# Designing a minibinder against adenylate kinase

The target is an adenylate kinase from Bacteroidota. The site combines helices and loops, with arginines, aromatic side chains and a short serine and threonine stretch.

Target sequence: MGASCAGSTTLGMAMARQLSYPYFDTDKYFWQPSEIPFTSRYSFEDRNKMLKDDLLLSNNWILGGSIINWGDEWLTAFDCVVFLYLPQPIRMERLKARELDRYGNIIFTDATRNRLYKEFVEWATGYDDNTTNGRNLQAHQNWLNKLNCPVIEITSDTTVQQRLDVILNNLQRK

The 70-residue starting binder: SREEALREYLRELREAAELFQEDVEALKKEALREGNTEFDDDQMDAYDFAFHVFESAVQRATRDYEAAIS

In silico complex, binder last:
């Protein structure tokens, strides 16, 4: 069974552990392995080929990350898709906390960093109102609507275990 | 002048590239601190934003340069 878990690597990995399926992540196909991490990137063509080759070696797998910009061939690749979407206030609070942890107080005290911080917050709110290019709520919903497999949507701020229970119950229903 | 327009164009491109590099380095440092050699979903979103800012700066600089030499 090939399943996709968009929106949370943590949830995808938990699913893989519970089902004893190998876990793959679209983010793994962005940086090439190297002695010094984060030094080489895969081309788009290479990313698609490598992911397809890896998935073909397994009968069952979980794919985490977002695949919506990898081409329409992926619309038929999954037996089930899980979509995790956190409400905007929770996403914004999490984003702001990550930005503070990432850069420190210069997001408030340095003029350039404060401007970029504010722009990032504004850009991220565009996900919900569909003003960002490529990866926004409408783009994900449009992609989900094209799928012929079951789609499980999780929109609540719940624990990983609670989300996993929802997914497993839906898979048992058939 | 054309020379002044080109110099301003290159300055803007350099400035945009330096900001993008700073953002990418911050994300790499965060991922490595967490014991990872890959970006998580949130780090990929931040990367996408940083790239968007870079692209917008390049497009604006290009537009301004073309207008200045037309």
């Amino acid at each position: 069974m090939g399943a996709s878990c968009a929106g949370s690597t943590t949830l995808g990995m938990a699913m893989a552990r519970q089902l004893s399926y190998p876990y793959f992540d679209t983010d793994k196909y962005f940086w090439q392995p190297s002695e010094i991490p984060f030094t080489s990137r895969y081309s788009f063509e290479d990313r698609n080929k490598m992911l397809k080759d890896d998935l073909l070696l397994s009968n069952n797998w979980i794919l985490g990350g977002s695949i919506i910009n990898w081409g329409d061939e992926w619309l038929t690749a999954f037996d089930c898709v899980v979509f995790l979407y956190l409400p905007q206030p929770i996403r914004m609070e999490r984003l702001k906390a990550r930005e503070l942890d990432r850069y420190g107080n210069i997001i408030f005290t340095d003029a350039t960093r404060n401007r970029l911080y504010k722009e990032f917050v504004e850009w991220a709110t565009g996900y919900d109102d569909n003003t960002t290019n490529g990866r926004n709520l409408q783009a994900h919903q449009n992609w989900l609507n094209k799928l012929n497999c079951p789609v499980i949507e999780i929109t609540s701020d719940t624990t990983v275990q609670q989300r996993l229970d929802v997914i497993l119950n839906n898979l048992q229903r058939k | 002048s054309r020379e002044e327009a080109l110099r301003e164009y290159l300055r803007e491109l350099r400035e945009a590239a330096e900001l993008f590099q700073e953002d990418v380095e911050a994300l790499k440092k965060e991922a490595l601190r967490e014991g990872n050699t890959e970006f998580d979903d949130d780090q990929m979103d931040a990367y996408d934003f940083a790239f968007h800012v870079f692209e917008s700066a390049v497009q604006r600089a290009t537009r301004d340069y073309e207008a200045a030499i037309s």

All structures and binding outcomes here are computed, not measured. Each mutant is compared with the working design, the best so far.

## 1. F51Q, H52Y, V53A

Is predicted binding better after these mutations?

Result: Better, yes. The binder's Tyr52 packs against target Trp123, where histidine had no stable contact. Binder Gln51 grazes target Arg41, while Ala53 gives up valine's contact with target Leu116. The aromatic pairing may help, but no mutation is isolated. All three are kept.

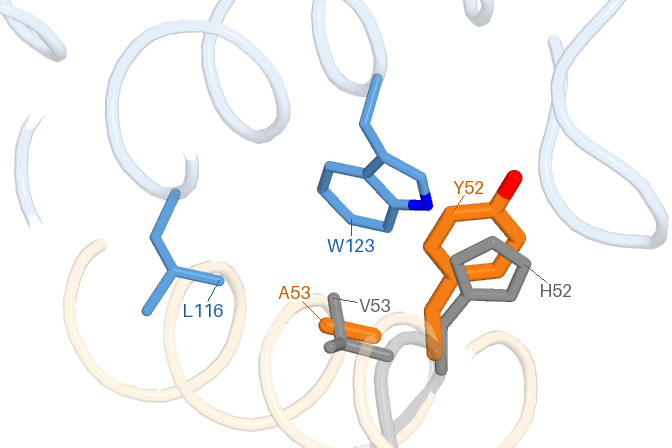
H52Y and V53A by target Leu116 and Trp123, with old side chains gray, new ones orange and target residues blue. Here and below, any dashes link polar atoms that lie close in one sampled model; the discussion ignores those that don't recur across predictions.

## 2. L32Y, F39N, A46I

Do these mutations improve predicted recognition?

Result: No, it worsens sharply, and no reliable pose emerges. The original residues all met target rings: Leu32 at Pro37 and Phe38, Phe39 at Trp31 and Phe38, and Ala46 at Phe120. Any of the replacements could be responsible.

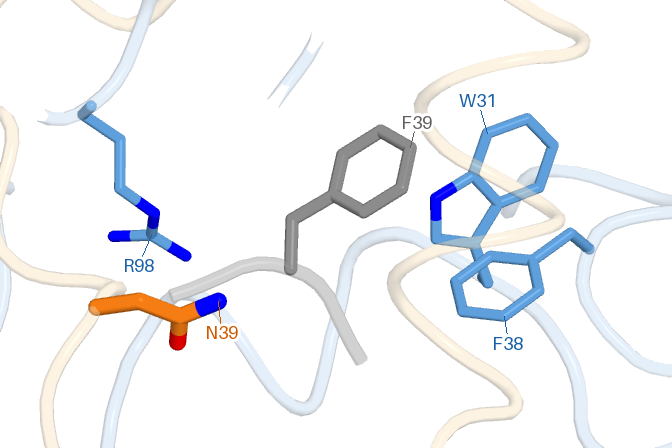
F39N laid onto the earlier pose, with target Trp31, Phe38 and Arg98.

## 3. F49V

Is F49V a good or bad idea for binding?

Result: Bad; predicted affinity drops steeply, leaving the pose uncertain. Binder Phe49 lies against target Glu119, Phe120 and Trp123. Valine is probably too short to cover this largely aromatic patch.

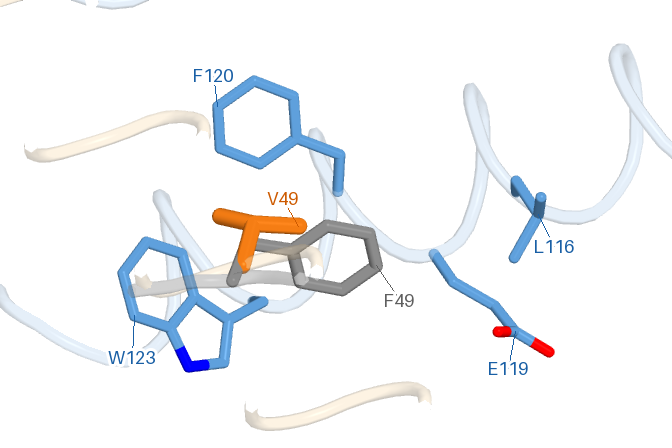
F49V laid onto the earlier pose, with target Leu116, Glu119, Phe120 and Trp123.

## 4. A26V

Is this mutant predicted to strengthen or weaken binding?

Result: Neither; it stays about the same. Valine keeps alanine's contact with target Tyr103 and also reaches Arg102, without evident benefit. The binder retains Ala26.

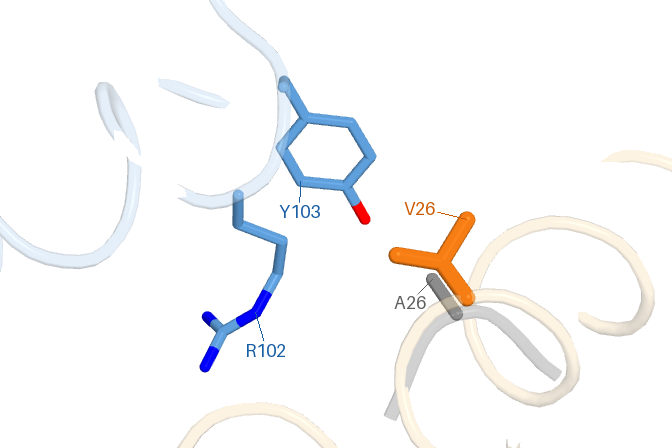
A26V beside target Arg102 and Tyr103.

## 5. L32M

Does L32M compromise predicted binding?

Result: No, it roughly matches the working design. Methionine loses leucine's packing against target Pro37 and Phe38, suggesting that this contact is dispensable. It is not adopted.

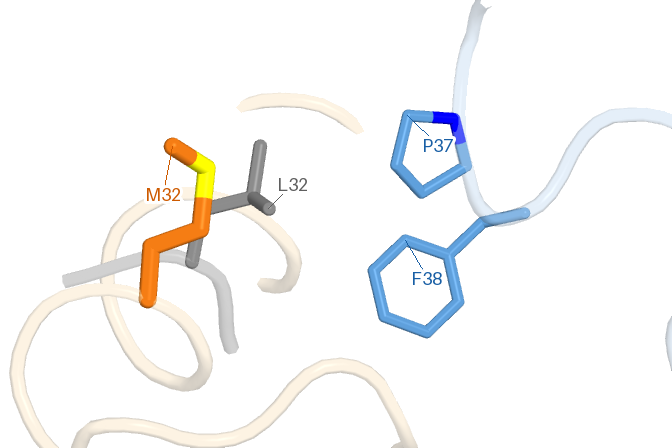
L32M with target Pro37 and Phe38.

## 6. L32A

Is modelled binding better after L32A?

Result: Yes, and Ala32 is kept. Alanine also loses the contact with target Pro37 and Phe38, but now the pose shifts. Binder Phe20 reaches target Phe38 as binder Lys28 and Ala31 leave it, and binder Asp41 gains a hydrogen bond to target Ser8. A small side chain may let the binder settle more favorably.

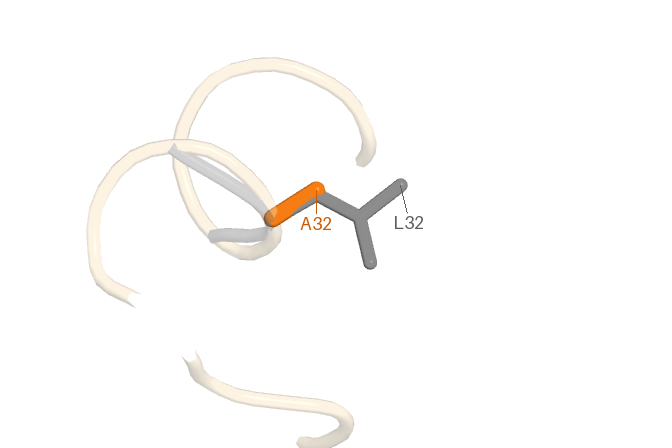
L32A, with the old binder laid onto the new pose and no target residue close enough to draw.

## 7. F49W

Does F49W improve predicted recognition?

Result: No, it worsens. Tryptophan touches the same target residues, Glu119, Phe120 and Trp123, but binder Asp48 loses its packing on Trp123. With valine also unfavorable, the patch seems to suit a ring of phenylalanine's size.

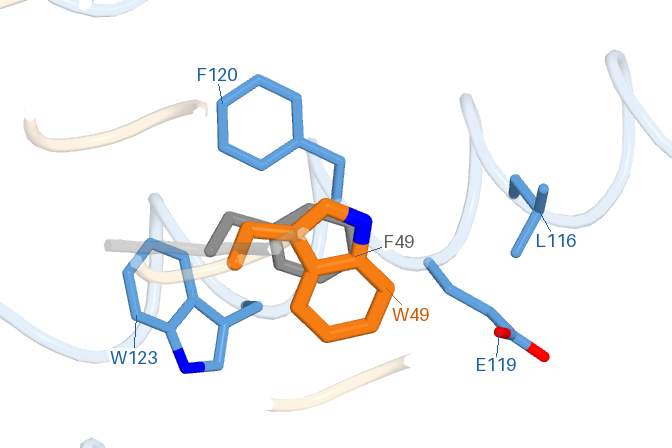
F49W with target Leu116, Glu119, Phe120 and Trp123.

## 8. L27A, D48E, Y52H

Are these mutations a good or bad idea?

Result: Neither, really; predicted binding holds steady. Binder Ala27 only brushes target Arg102, where leucine packed. Binder Glu48 and His52 preserve contact with target Trp123, and Glu48 remains near the like-charged target Asp27. Gains and losses could be cancelling. None is adopted.

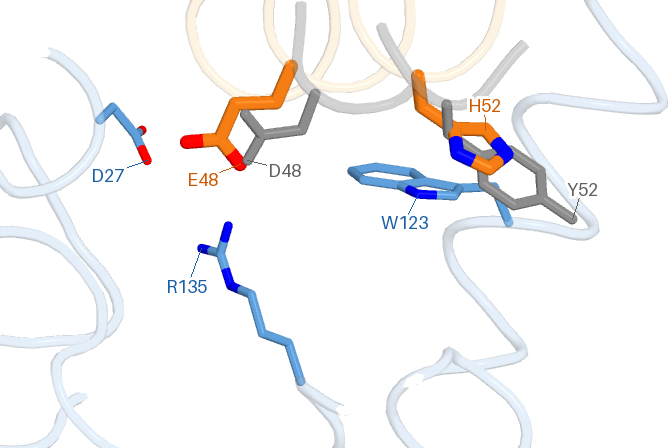
D48E and Y52H with target Asp27, Trp123 and Arg135.

## 9. D23M, Y47M, F49I

Is this mutant predicted to strengthen or weaken binding?

Result: To weaken it greatly, with no dependable pose. The binder loses Asp23, which paired with target Arg113, and Tyr47, which grazed target Phe38. Removing the Phe49 ring echoes F49V, though the damage cannot be apportioned.

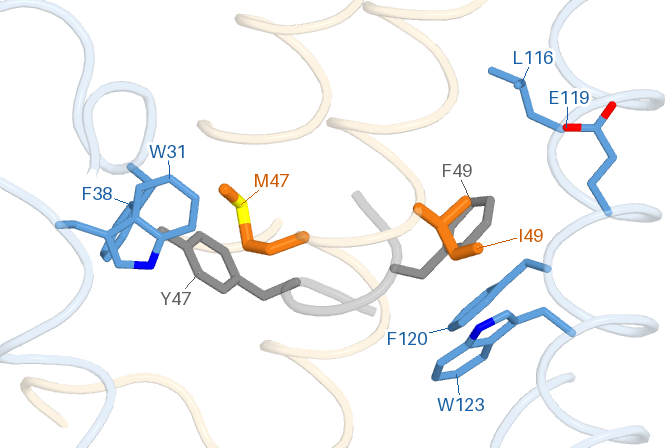
F49I and Y47M with target Trp31, Phe38, Leu116, Glu119, Phe120 and Trp123.

## 10. E34W

Does E34W compromise predicted binding?

Result: Yes, severely. Binder Glu34 forms a salt bridge with target Arg98; tryptophan merely rests against it. The pose shifts, and binder Asp41 loses hydrogen bonds to target Ser8 and the Thr9 backbone. Bulk apparently cannot replace charge here.

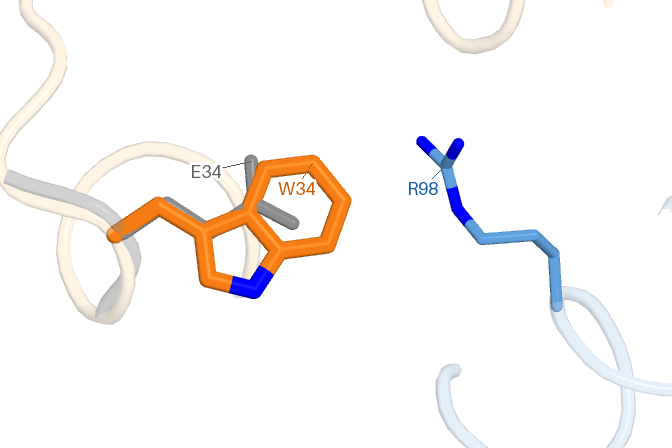
E34W by target Arg98, with the old binder laid onto the new pose.

## 11. D23E, D41F, Q51S

Is predicted binding better after these mutations?

Result: No, far worse, and the binder cannot be confidently placed. Binder Asp41 hydrogen-bonds to target Ser8, Thr10 and the Thr9 and Thr10 backbone, which a phenyl ring cannot do. That is a plausible cause, but the binder's Asp23 bridge to target Arg113 and Gln51 packing on target Phe38 are also at stake.

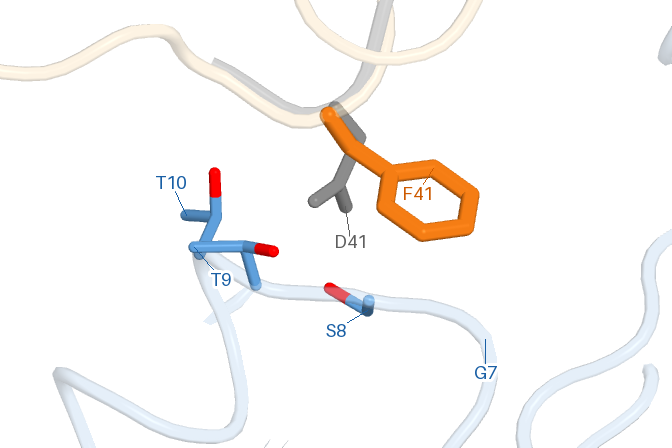
D41F laid onto the earlier pose, with target Gly7, Ser8, Thr9 and Thr10.

## 12. L27D

Does L27D improve predicted recognition?

Result: No, it falls sharply. The binder trades leucine's packing on target Arg102 for a salt bridge, so the contacts alone do not explain the loss. One possibility is that stripping water from the aspartate costs more than the bridge repays.

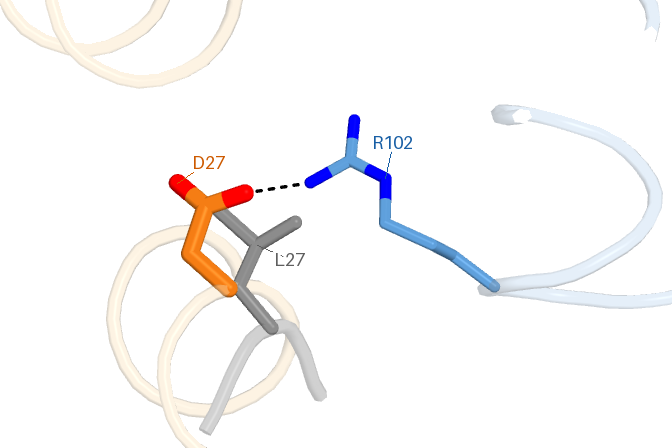
L27D beside target Arg102.

## 13. E18D, F20V, E55Q

Are these mutations a good or bad idea?

Result: Good; predicted affinity rises, and all three are kept. Binder Val20 contacts target Pro37 and Phe38, where phenylalanine met only Phe38. Binder Ala17 and Gln21 now reach target Ile36, and Gln21 hydrogen-bonds to the target's Glu35 backbone. Binder Gln55 gives up a salt bridge to target Arg41, while Asp18 makes no stable contact. A closer fit to the loop may explain the joint gain.

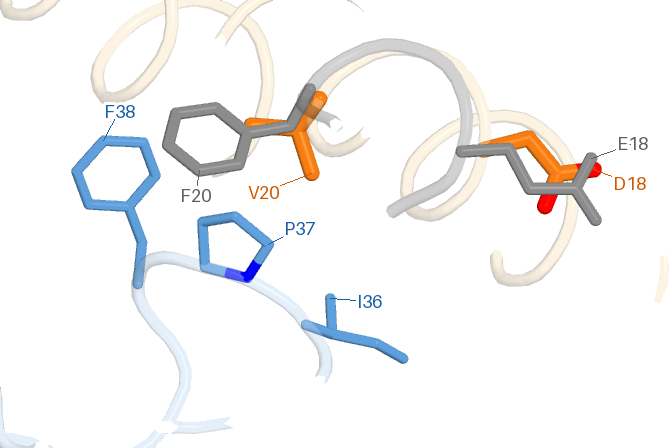
F20V and E18D with target Ile36, Pro37 and Phe38.

## 14. A17G, D23E, Y47V

Is this mutant predicted to strengthen or weaken binding?

Result: To weaken it greatly. Binder Gly17 retains little contact with target Ile36, and glycine can destabilize a helix. Binder Glu23 keeps the bridge to target Arg113 but loses the hydrogen bond to Tyr103. Binder Val47 still touches target Phe38, though Val20 no longer does. No single cause is isolated.

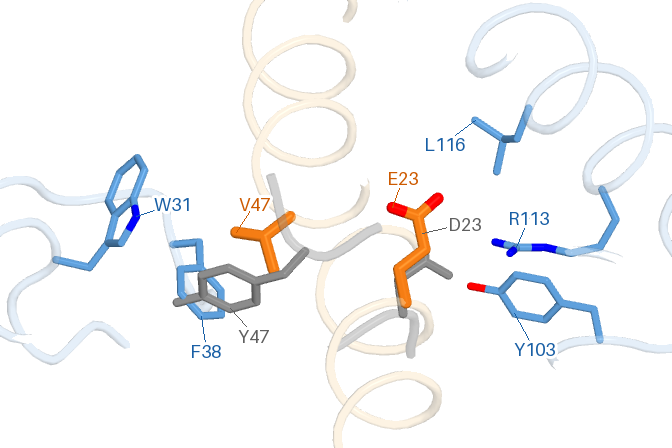
D23E and Y47V with target Trp31, Phe38, Tyr103, Arg113 and Leu116.

## 15. V24I, L27A, A46S

Do these mutations compromise predicted binding?

Result: Yes, severely; no convincing pose is found. Binder Val24 sat against target Pro37 and Phe38, Leu27 against Arg102, and Ala46 against Phe120. L27A was tolerated in an earlier combination, so suspicion leans toward added bulk at 24 or polarity at 46.

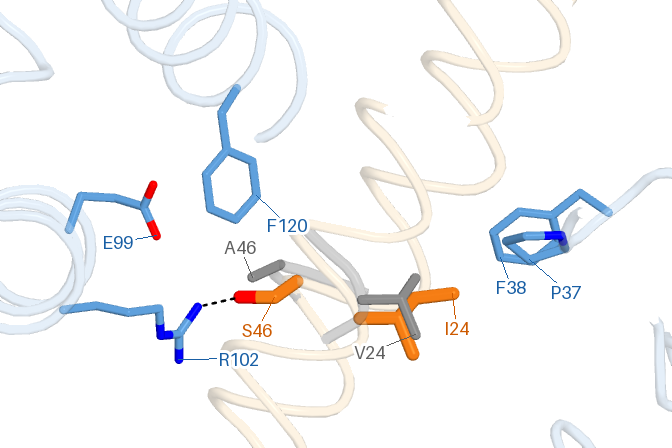
V24I and A46S with target Pro37, Phe38, Glu99, Arg102 and Phe120.

## 16. L27Y

Is modelled binding better after L27Y?

Result: No, much worse. Tyrosine still packs on target Arg102, but binder Gln21 loses target Glu35 and Ile36, and binder Val24 loses target Phe38. The larger ring may pull the first helix away from that loop.

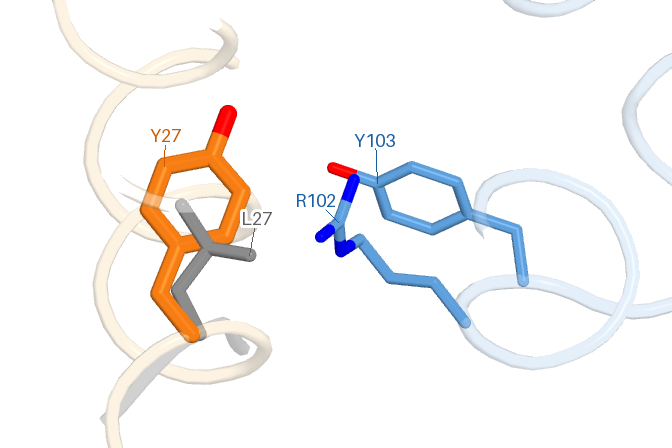
L27Y with target Arg102 and Tyr103.

## 17. E30A, F39Q, A53L

Do these mutations improve predicted recognition?

Result: No, it collapses, leaving no trustworthy pose. Alanine cannot supply binder Glu30's salt bridges to target Arg98 and Arg102. Binder Phe39 only grazed target Thr9 and Met13, and Ala53 target Leu116, so the lost charge is a likely but unproven cause.

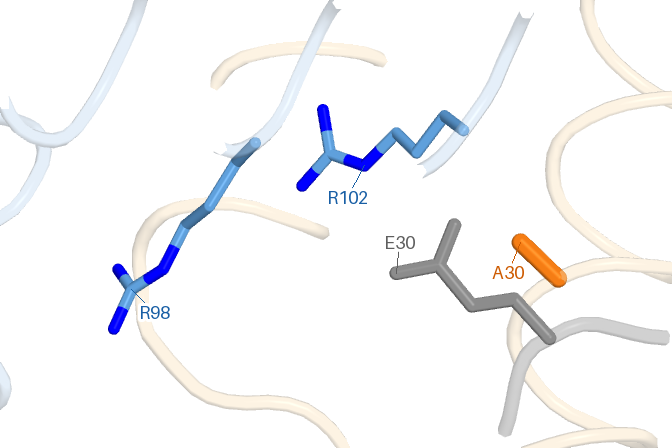
E30A with target Arg98 and Arg102.

## 18. V20F, D42E, Q51F

Are these mutations a good or bad idea?

Result: Bad; predicted binding drops. Binder Glu42 preserves the bridges to target Arg94 and Arg98, but neither new phenylalanine makes lasting contact. Val20's packing on target Pro37 and Phe38 disappears, as does Gln51's hydrogen bond to target Trp31. The loss probably arises along this loop.

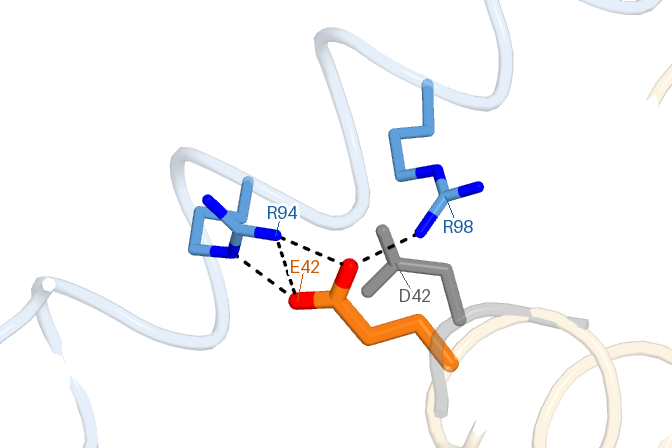
D42E with target Arg94 and Arg98.

## What the target wants

The best design is mutant 13, predicted to bind far better than the start, with a confidently modelled interface. It carries E18D, F20V, L32A, F51Q, H52Y, V53A and E55Q.

Final sequence: SREEALREYLRELREAADLVQEDVEALKKEAAREGNTEFDDDQMDAYDFAQYAFQSAVQRATRDYEAAIS

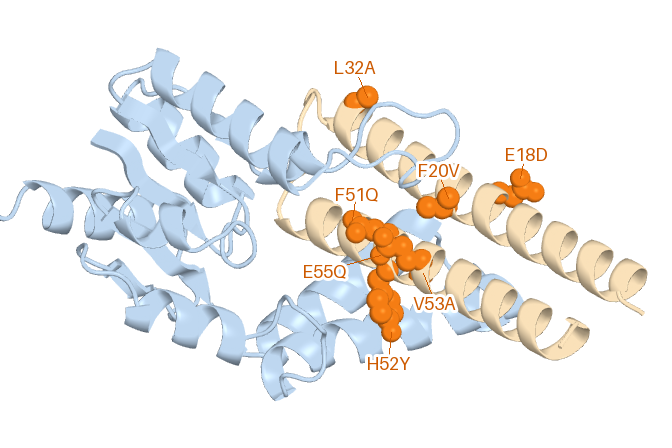
The final complex, with the target pale blue, the binder pale orange and changed side chains as orange spheres.

The predictions favor acidic binder residues facing the target's arginines: Glu30, Glu34, Asp40 and Asp42 around Arg94, Arg98 and Arg102, and Asp23 at Arg113. Binder Asp41 supplies hydrogen bonds to the target's Ser8 to Thr10 stretch. Among these acids, only Glu34 is tested alone.

They also favor binder Phe49 against target Phe120 and Trp123, a modest nonpolar residue at binder position 27, and alanine at 32. Combined mutations suggest compact Ala17, Val20 and Val24 along the target's Ile36 to Phe38 loop, with binder Gln51 hydrogen-bonding to target Trp31.

The changes to avoid, on these predictions, are shrinking or enlarging binder Phe49, replacing Glu34 with a bulky neutral ring, and putting aspartate or tyrosine at 27. An added contact or salt bridge does not by itself improve predicted binding.